# Fitting a minibinder to the helices and strand of a DUF402 protein

How does a small protein grip a surface where oily and charged side chains lie side by side? The site on this DUF402 domain-containing protein from Alicyclobacillaceae mixes leucines and aromatic rings with arginines and acids. A partner has to cover the former without stranding the latter away from water.

Target sequence: MALREGRVQQIHKREERGIDRSNEPFVIEKLVRRPGLVVVQRPAFEQGYTNHLREIYPQWGIAVSTCMDKGVPVKHPRLRFDHYVDLVKVWEDQEYIYVEDMYVDVLLYERSYYHIIDLEEFGQAIFSRQMSLAEARRVLDNTQRFVDSFKRSRLSYQVWKHKYGVHRRYP

Starting binder, 79 residues: MDLDSLSPRERFQVLADEAEAKFDAADAAGDPDSDGLSEEEKAELKDAIVAYVRSLDGSDDYPEYPDDLVNPVYEFDDR

A model of the two together, with the target as the first chain:
């Protein structure tokens, strides 16, 4: 599959580096791989926290990002969400794990509510043929699956991880 | 067929299937730059997408955040 410009993060499997979707290199501080889970930690790229943690669930088609300050989850400094969920497509070759942005995102406010965003870009991607209708259906179905499971988790990502995430022992 | 009797998800699926057939027809006609949809058909599919997503939380008045709050100015996922 050819990489789509400006939408694919690349995570090197062995070296402590990646390429973000702006085609800029970044340092990987931690990479953990388990069946159904990839965890990537990098230095913060804006003020207000120290590290950025991304938990990628290929079978769910989501990636969950959390701002970390000295090992403790914190709200995003400007937008105040606790977690940022991307709908994604994940694949790999011998050297890299690829995480493609599928346009739909969900803001999580722990134990409070969530907000689904970026549907205008999602619709534009369908009409420009950047995303197939089969992919679009899968993305919306994955959004439904996550949101339903998040509601059953009392609107808590920590509860959701306990029920569905299965990543209790990584450094 | 009465689209108004379908759930939002079912309505999206019907309209998406119809759009896919038109994409396939445009490809078969050798016109890969065309999607084969009228502006009305595109608007209908976009509305169905929005309706499906809003049905997930059960509220059309849930948008407490402006559409541009997490839009191009913020690149949260740029790693």
């Amino acid at each position: 599959m050819a990489l789509r410009e400006g939408r694919v993060q690349q995570i090197h499997k062995r070296e402590e580096r990646g390429i973000d979707r702006s085609n800029e290199p970044f340092v990987i501080e931690k990479l953990v791989r388990r069946p159904g889970l990839v965890v990537v930690q990098r230095p913060a790229f804006e003020q207000g926290y120290t590290n950025h943690l991304r938990e990628i669930y290929p079978q769910w088609g989501i990636a969950v990002s959390t701002c970390m300050d000295k090992g403790v989850p914190v709200k995003h400094p400007r937008l105040r969400f606790d977690h940022y969920v991307d709908l994604v497509k994940v694949w790999e070759d011998q050297e890299y794990i690829y995480v493609e942005d599928m346009y739909v995102d969900v803001l999580l406010y722990e134990r409070s509510y969530y907000h689904i965003i970026d549907l205008e870009e999602f619709g534009q991607a369908i009409f420009s043929r950047q995303m197939s209708l089969a992919e679009a259906r899968r993305v919306l179905d994955n959004t439904q699956r996550f949101v339903d499971s998040f509601k059953r988790s009392r609107l808590s990502y920590q509860v959701w991880k306990h029920k569905y995430g299965v990543h209790r022992r990584y450094p | 067929m009465d689209l108004d009797s379908l759930s939002p998800r079912e309505r999206f699926q019907v309209l998406a299937d119809e759009a896919e057939a038109k994409f396939d027809a445009a490809d078969a006609a050798g016109d890969p730059d065309s999607d084969g949809l009228s502006e009305e058909e595109k608007a209908e599919l976009k509305d169905a997408i929005v309706a499906y997503v809003r049905s997930l939380d059960g509220s059309d008045d849930y948008p407490e955040y402006p559409d541009d709050l997490v839009n191009p100015v913020y690149e949260f996922d740029d790693r």

All structures and binding effects described here came from computation, with nothing measured. Each step mutated the binder and was compared with the baseline, the best design up to that point.

## Around the target's Phe127 and Arg129

The first step put alanine in place of Ser34 and lysine in place of Asn71, leaving predicted affinity about the same. Ser34 had made a backbone hydrogen bond to the target's Arg129, which alanine only grazed, and position 71 lost a faint touch on the target's Glu121. New contacts in a shifted pose may have compensated. Neither mutation was kept.

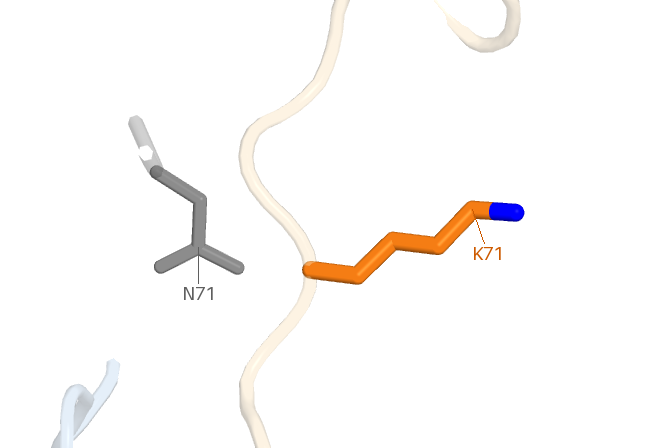
Lysine in place of Asn71, with the old side chain gray and the new one orange; target residues would be blue, but none is close enough to be drawn. Only one of the repeated predictions is pictured each time, with dashes for its possible hydrogen bonds; the description keeps to bonds found in a majority of the models.

Leucine in place of Lys42, with tyrosine in place of Arg79, was predicted to be harmful. Lys42 had rested on the target's Phe127, while Arg79 had only brushed the target. The variant had no reliable pose, so the cause remained unclear.

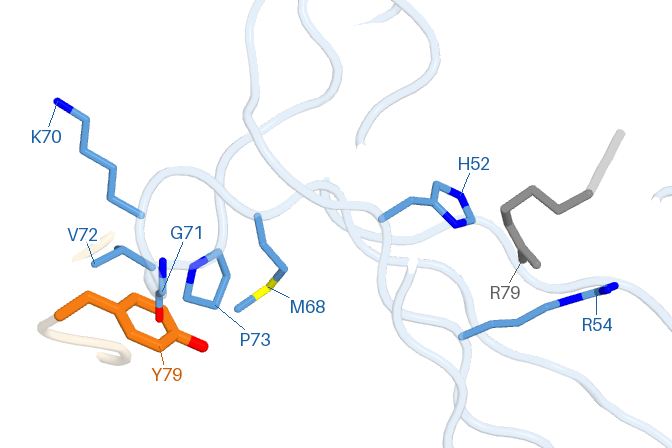
Tyrosine in place of Arg79, overlaid on the earlier pose near the target's His52, Arg54 and Met68.

Glutamate in place of Ala19 also lowered predicted affinity. The alanine, on the first helix, had sat just within reach of the target's Leu133. No convincing complex emerged, perhaps because a larger, charged group suited that oily neighbor poorly.

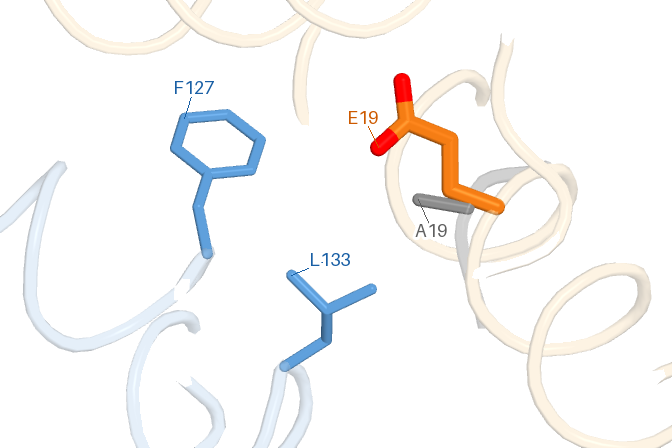
Glutamate in place of Ala19, beside the target's Phe127 and Leu133.

## The strand and the neighboring helices

Isoleucine in place of Tyr62 was predicted to be harmless, though no improvement. The loop tyrosine had lain against the target's Tyr113 and Tyr114, and isoleucine retained only Tyr113. The full ring seemed dispensable in this design, and the baseline stood.

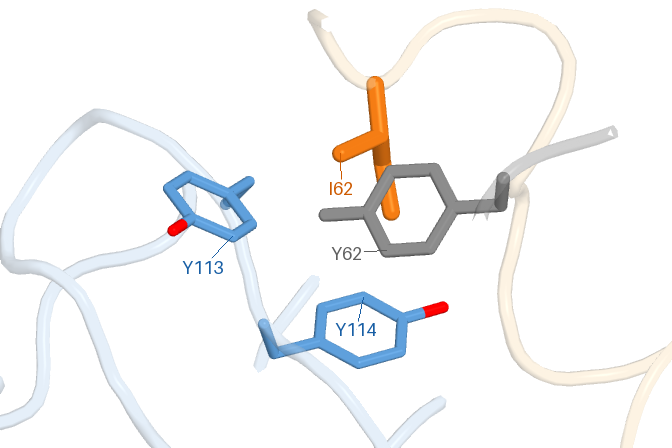
Isoleucine in place of Tyr62, with the target's Tyr113 and Tyr114.

Predicted affinity hardly moved with glutamine in place of Arg9 and tryptophan in place of Phe76. Position 9 traded a salt bridge to the target's Asp141 for a hydrogen bond to its Gln144. In the shifted pose, tryptophan lost the hold that Phe76 had on the target's Phe81 and Tyr84. The pair was dropped.

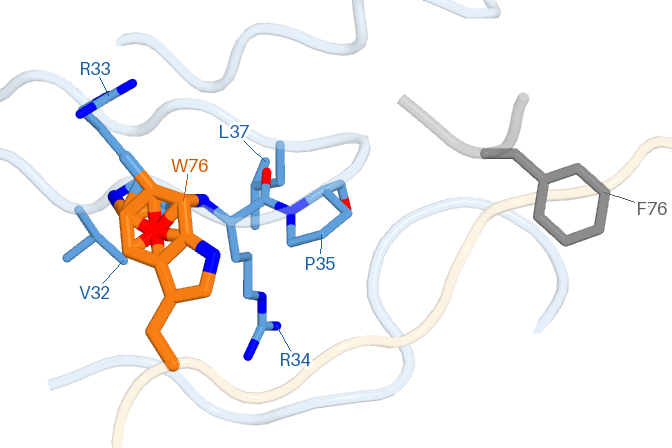
Tryptophan in place of Phe76, near the target's Val32, Arg33, Arg34, Pro35 and Leu37.

Valine in place of Leu37, together with glutamate in place of Ile49, was predicted to destabilize the complex severely. Leu37 had touched the target's Phe127, and Ile49, on the second helix, had nestled against its Phe122 and Leu140. No dependable pose remained. Burying a carboxylate among hydrocarbons is costly, which made glutamate the likelier culprit, although it was never tried alone.

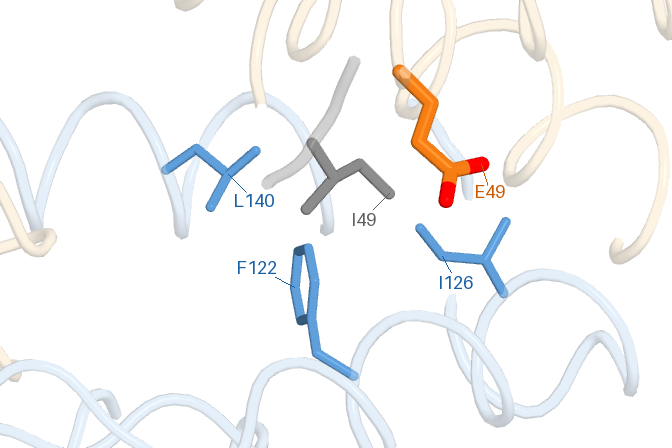
Glutamate in place of Ile49, overlaid on the earlier pose among the target's Phe122, Ile126 and Leu140.

With tryptophan in place of Gly58, predicted affinity was higher. Glycine had made no lasting contact, whereas the broad indole ring lay against the target's Tyr113, Tyr114 and Leu155. The pose adjusted, and the binder's Asp57 gained a hydrogen bond to the backbone of the target's Ile116. Covering an unused hydrophobic patch probably explained the gain, and this became the baseline.

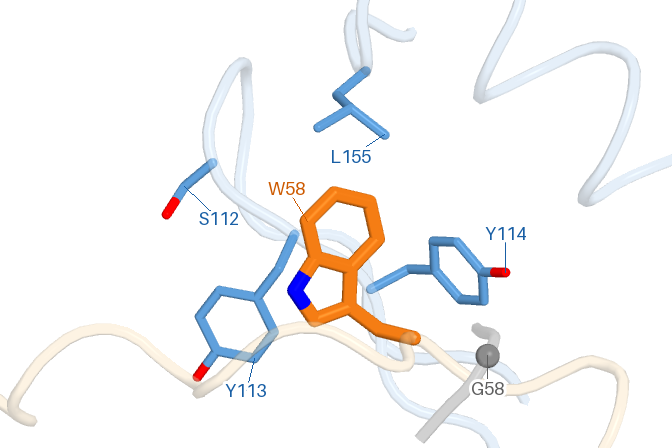
Tryptophan in place of Gly58, with the target's Ser112, Tyr113, Tyr114 and Leu155.

## The first helix and the loops

Lysine in place of Ala16 made predicted affinity far lower. Alanine had sat lightly against the target's Leu133 and Arg137. The variant found no credible pose, plausibly because lysine crowded the leucine and brought positive charge toward the arginine.

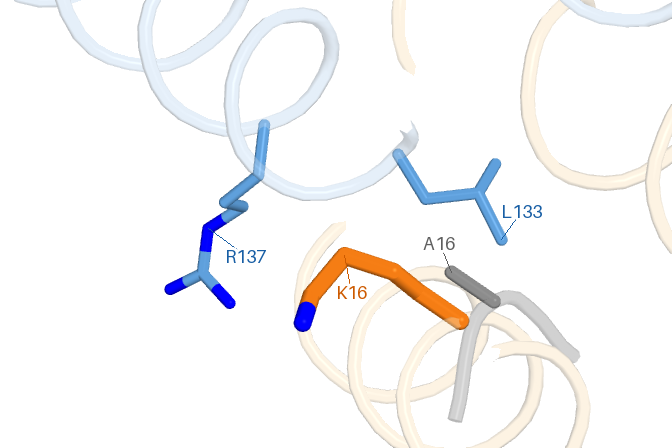
Lysine in place of Ala16, facing the target's Leu133 and Arg137.

The next step, proline in place of Leu69 and glycine in place of Asp77, was predicted to be neutral. Proline gave up glancing contacts with the target's Leu79 and Tyr109, while previously unengaged position 77 formed a backbone hydrogen bond to its Arg54. The tail apparently rearranged without net benefit, and neither mutation stayed.

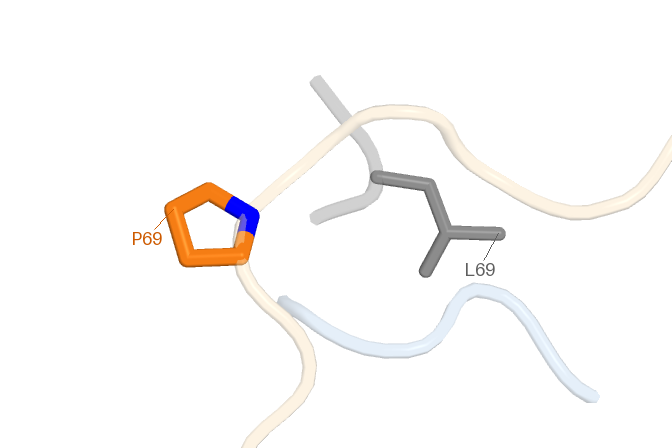
Proline in place of Leu69, with no target residue near enough to show.

Combining leucine in place of Lys42 with threonine in place of Tyr62 was predicted to destabilize the complex. Leucine preserved the contact with the target's Phe127. Threonine, however, lost the tyrosine's packing on the target's Tyr113 and His115, along with a hydrogen bond to the histidine. That loss may have mattered, but Leu42 had now appeared in two setbacks and could not be cleared.

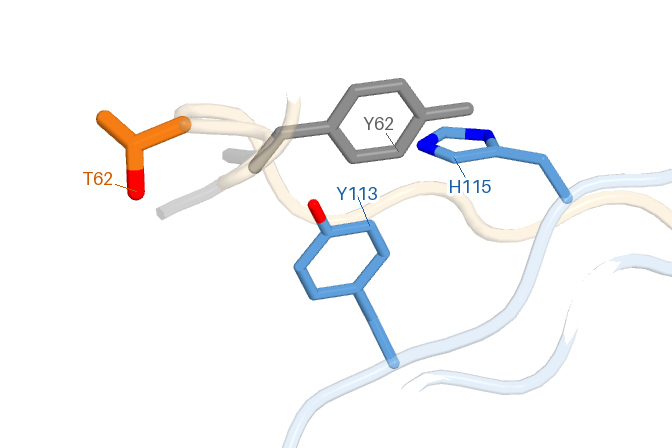
Threonine in place of Tyr62, near the target's Tyr113 and His115.

Predicted affinity also fell with leucine in place of Tyr52 and aspartate in place of Trp58. Leucine still reached the target's Leu140 but had no hydroxyl for hydrogen bonds to its Asp141 and Gln144. Aspartate abandoned the tryptophan's patch and merely skimmed the target's Lys151. Either loss could have been responsible.

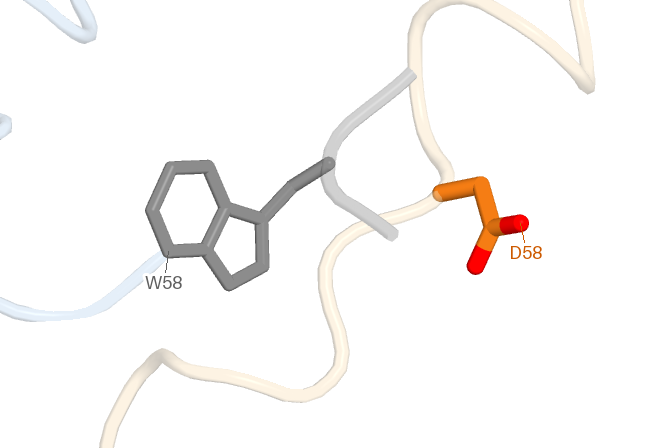
Aspartate in place of Trp58, with no target residue within drawing range.

Arginine in place of Glu20 was predicted to be harmful. Both side chains leaned on the target's Leu133, but a salt bridge to its Arg137 gave way to two positive charges close together. Repulsion was the likely cost.

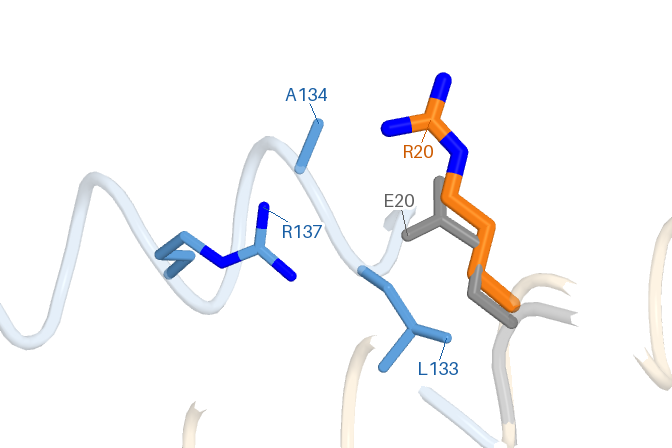
Arginine in place of Glu20, beside the target's Leu133, Ala134 and Arg137.

## The end of the second helix

Methionine in place of Leu56, paired with leucine in place of Val73, was predicted to stabilize the complex. Methionine kept the backbone hydrogen bond to the target's Tyr114 and the packing on its Thr143 and Gln144, and also reached its Ile116 and Leu140. Position 73 had no persistent contact before or after, so the longer, flexible methionine seemed the likelier contributor. The binder's Glu20 lost its salt bridge and Asp57 its hydrogen bond, yet both mutations entered the baseline.

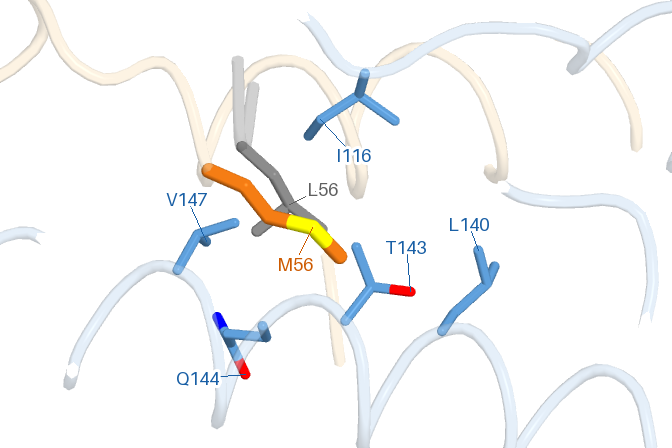
Methionine in place of Leu56, among the target's Ile116, Leu140, Thr143, Gln144 and Val147.

Restoring leucine in place of Met56, with threonine in place of Glu75, lowered predicted affinity. Position 56 withdrew from the target's Ile116 and Leu140, and threonine, unlike the detached glutamate, just brushed its Tyr84 and Asp118. The polar bonds of the binder's Glu20 and Asp57 returned without rescuing the design. This strengthened the case for methionine, though Thr75 could have shared the blame.

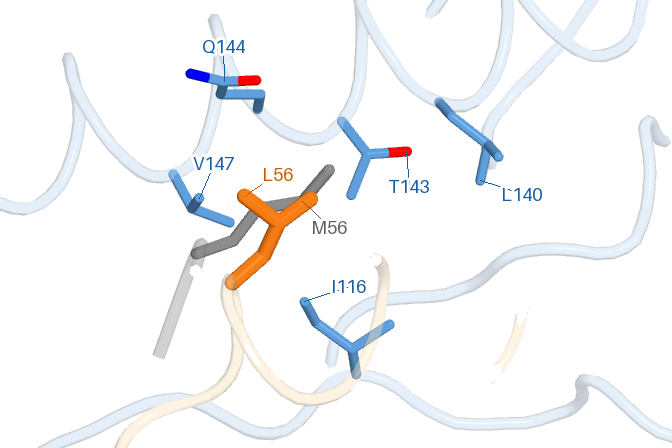
Leucine in place of Met56, with the target's Ile116, Leu140, Thr143, Gln144 and Val147.

## The connecting loop and the tail

Threonine in place of Asp35 and arginine in place of Tyr65 were together predicted to be helpful. Aspartate had hardly met the target's Phe127 and Arg129, but threonine settled against both, and the binder's Pro32 gained a backbone hydrogen bond to that arginine. Neither residue at position 65 held a stable contact. An uncharged, methyl-bearing side chain probably suited the aromatic ring better, and both mutations were carried forward.

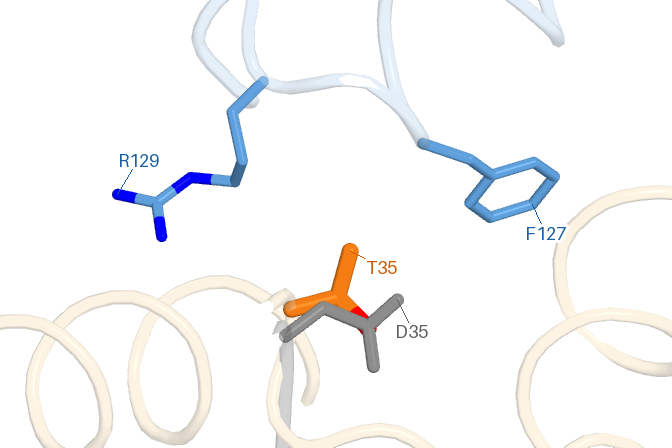
Threonine in place of Asp35, against the target's Phe127 and Arg129.

Returning tyrosine in place of Arg65, with arginine in place of Asp78, left predicted affinity essentially level. Tyrosine found the target's His115, and position 78 went from no regular contact to grazing its Arg21. The baseline was retained.

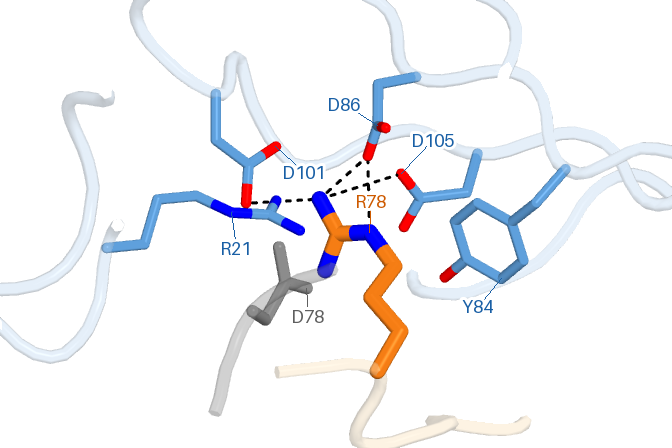
Arginine in place of Asp78, near the target's Arg21, Tyr84, Asp86, Asp101 and Asp105.

Serine in place of Lys46, again with tyrosine in place of Arg65, was predicted to be harmless but brought no gain. Serine kept little of the lysine's contact with the target's Phe127, and position 65 stayed unengaged. Neither was adopted. Two neutral reversions at position 65 suggested that Thr35 had supplied the earlier benefit.

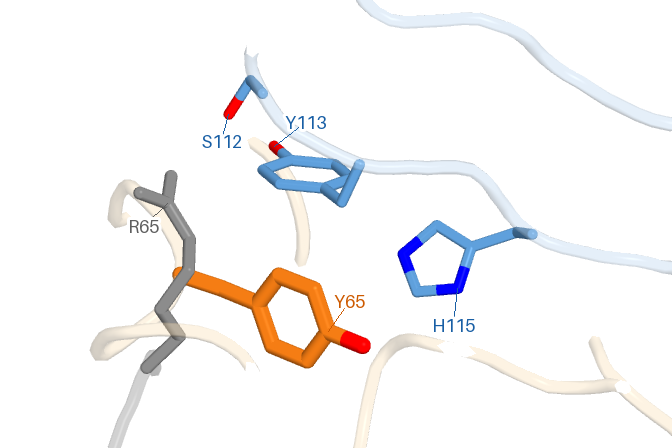
Tyrosine in place of Arg65, near the target's Ser112, Tyr113 and His115.

## The whole interface

The best design carried Thr35, Met56, Trp58, Arg65 and Leu73. Its predicted affinity was far higher than the starting binder's, and its interface was modelled with confidence.

Final sequence: MDLDSLSPRERFQVLADEAEAKFDAADAAGDPDSTGLSEEEKAELKDAIVAYVRSMDWSDDYPERPDDLVNPLYEFDDR

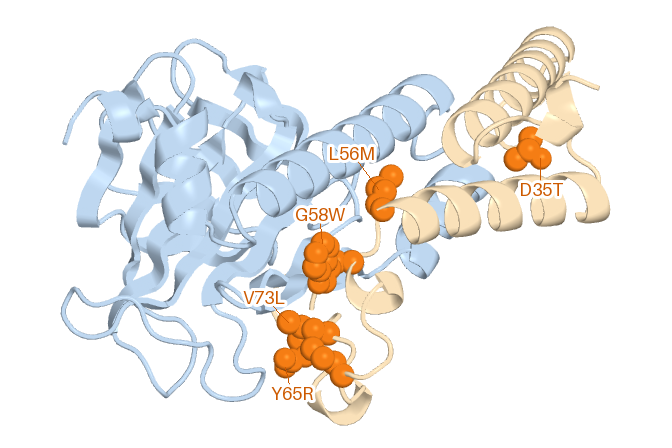
The final complex, with the target pale blue, the binder pale orange and side chains that differ from the start as orange spheres.

The predictions favored broad hydrophobic coverage, most clearly a large aromatic at binder position 58, over the target's Tyr113 and Leu155. On evidence from paired mutations, they also favored methionine at 56, reaching the target's Ile116 and Leu140, and threonine at 35, against its Phe127 and Arg129. Binder position 49 appeared to need a hydrophobic side chain, while Tyr52 offered a useful mix of packing and hydrogen bonding.

Along the binder's first helix, the predictions favored small alanines at 16 and 19, beside the target's Leu133. The tail seemed comparatively forgiving. The things to avoid were positive charge at binder positions 16 and 20, facing the target's Arg137, and acidic side chains at 19 and probably at 49 and 58, where the target presented oily surface.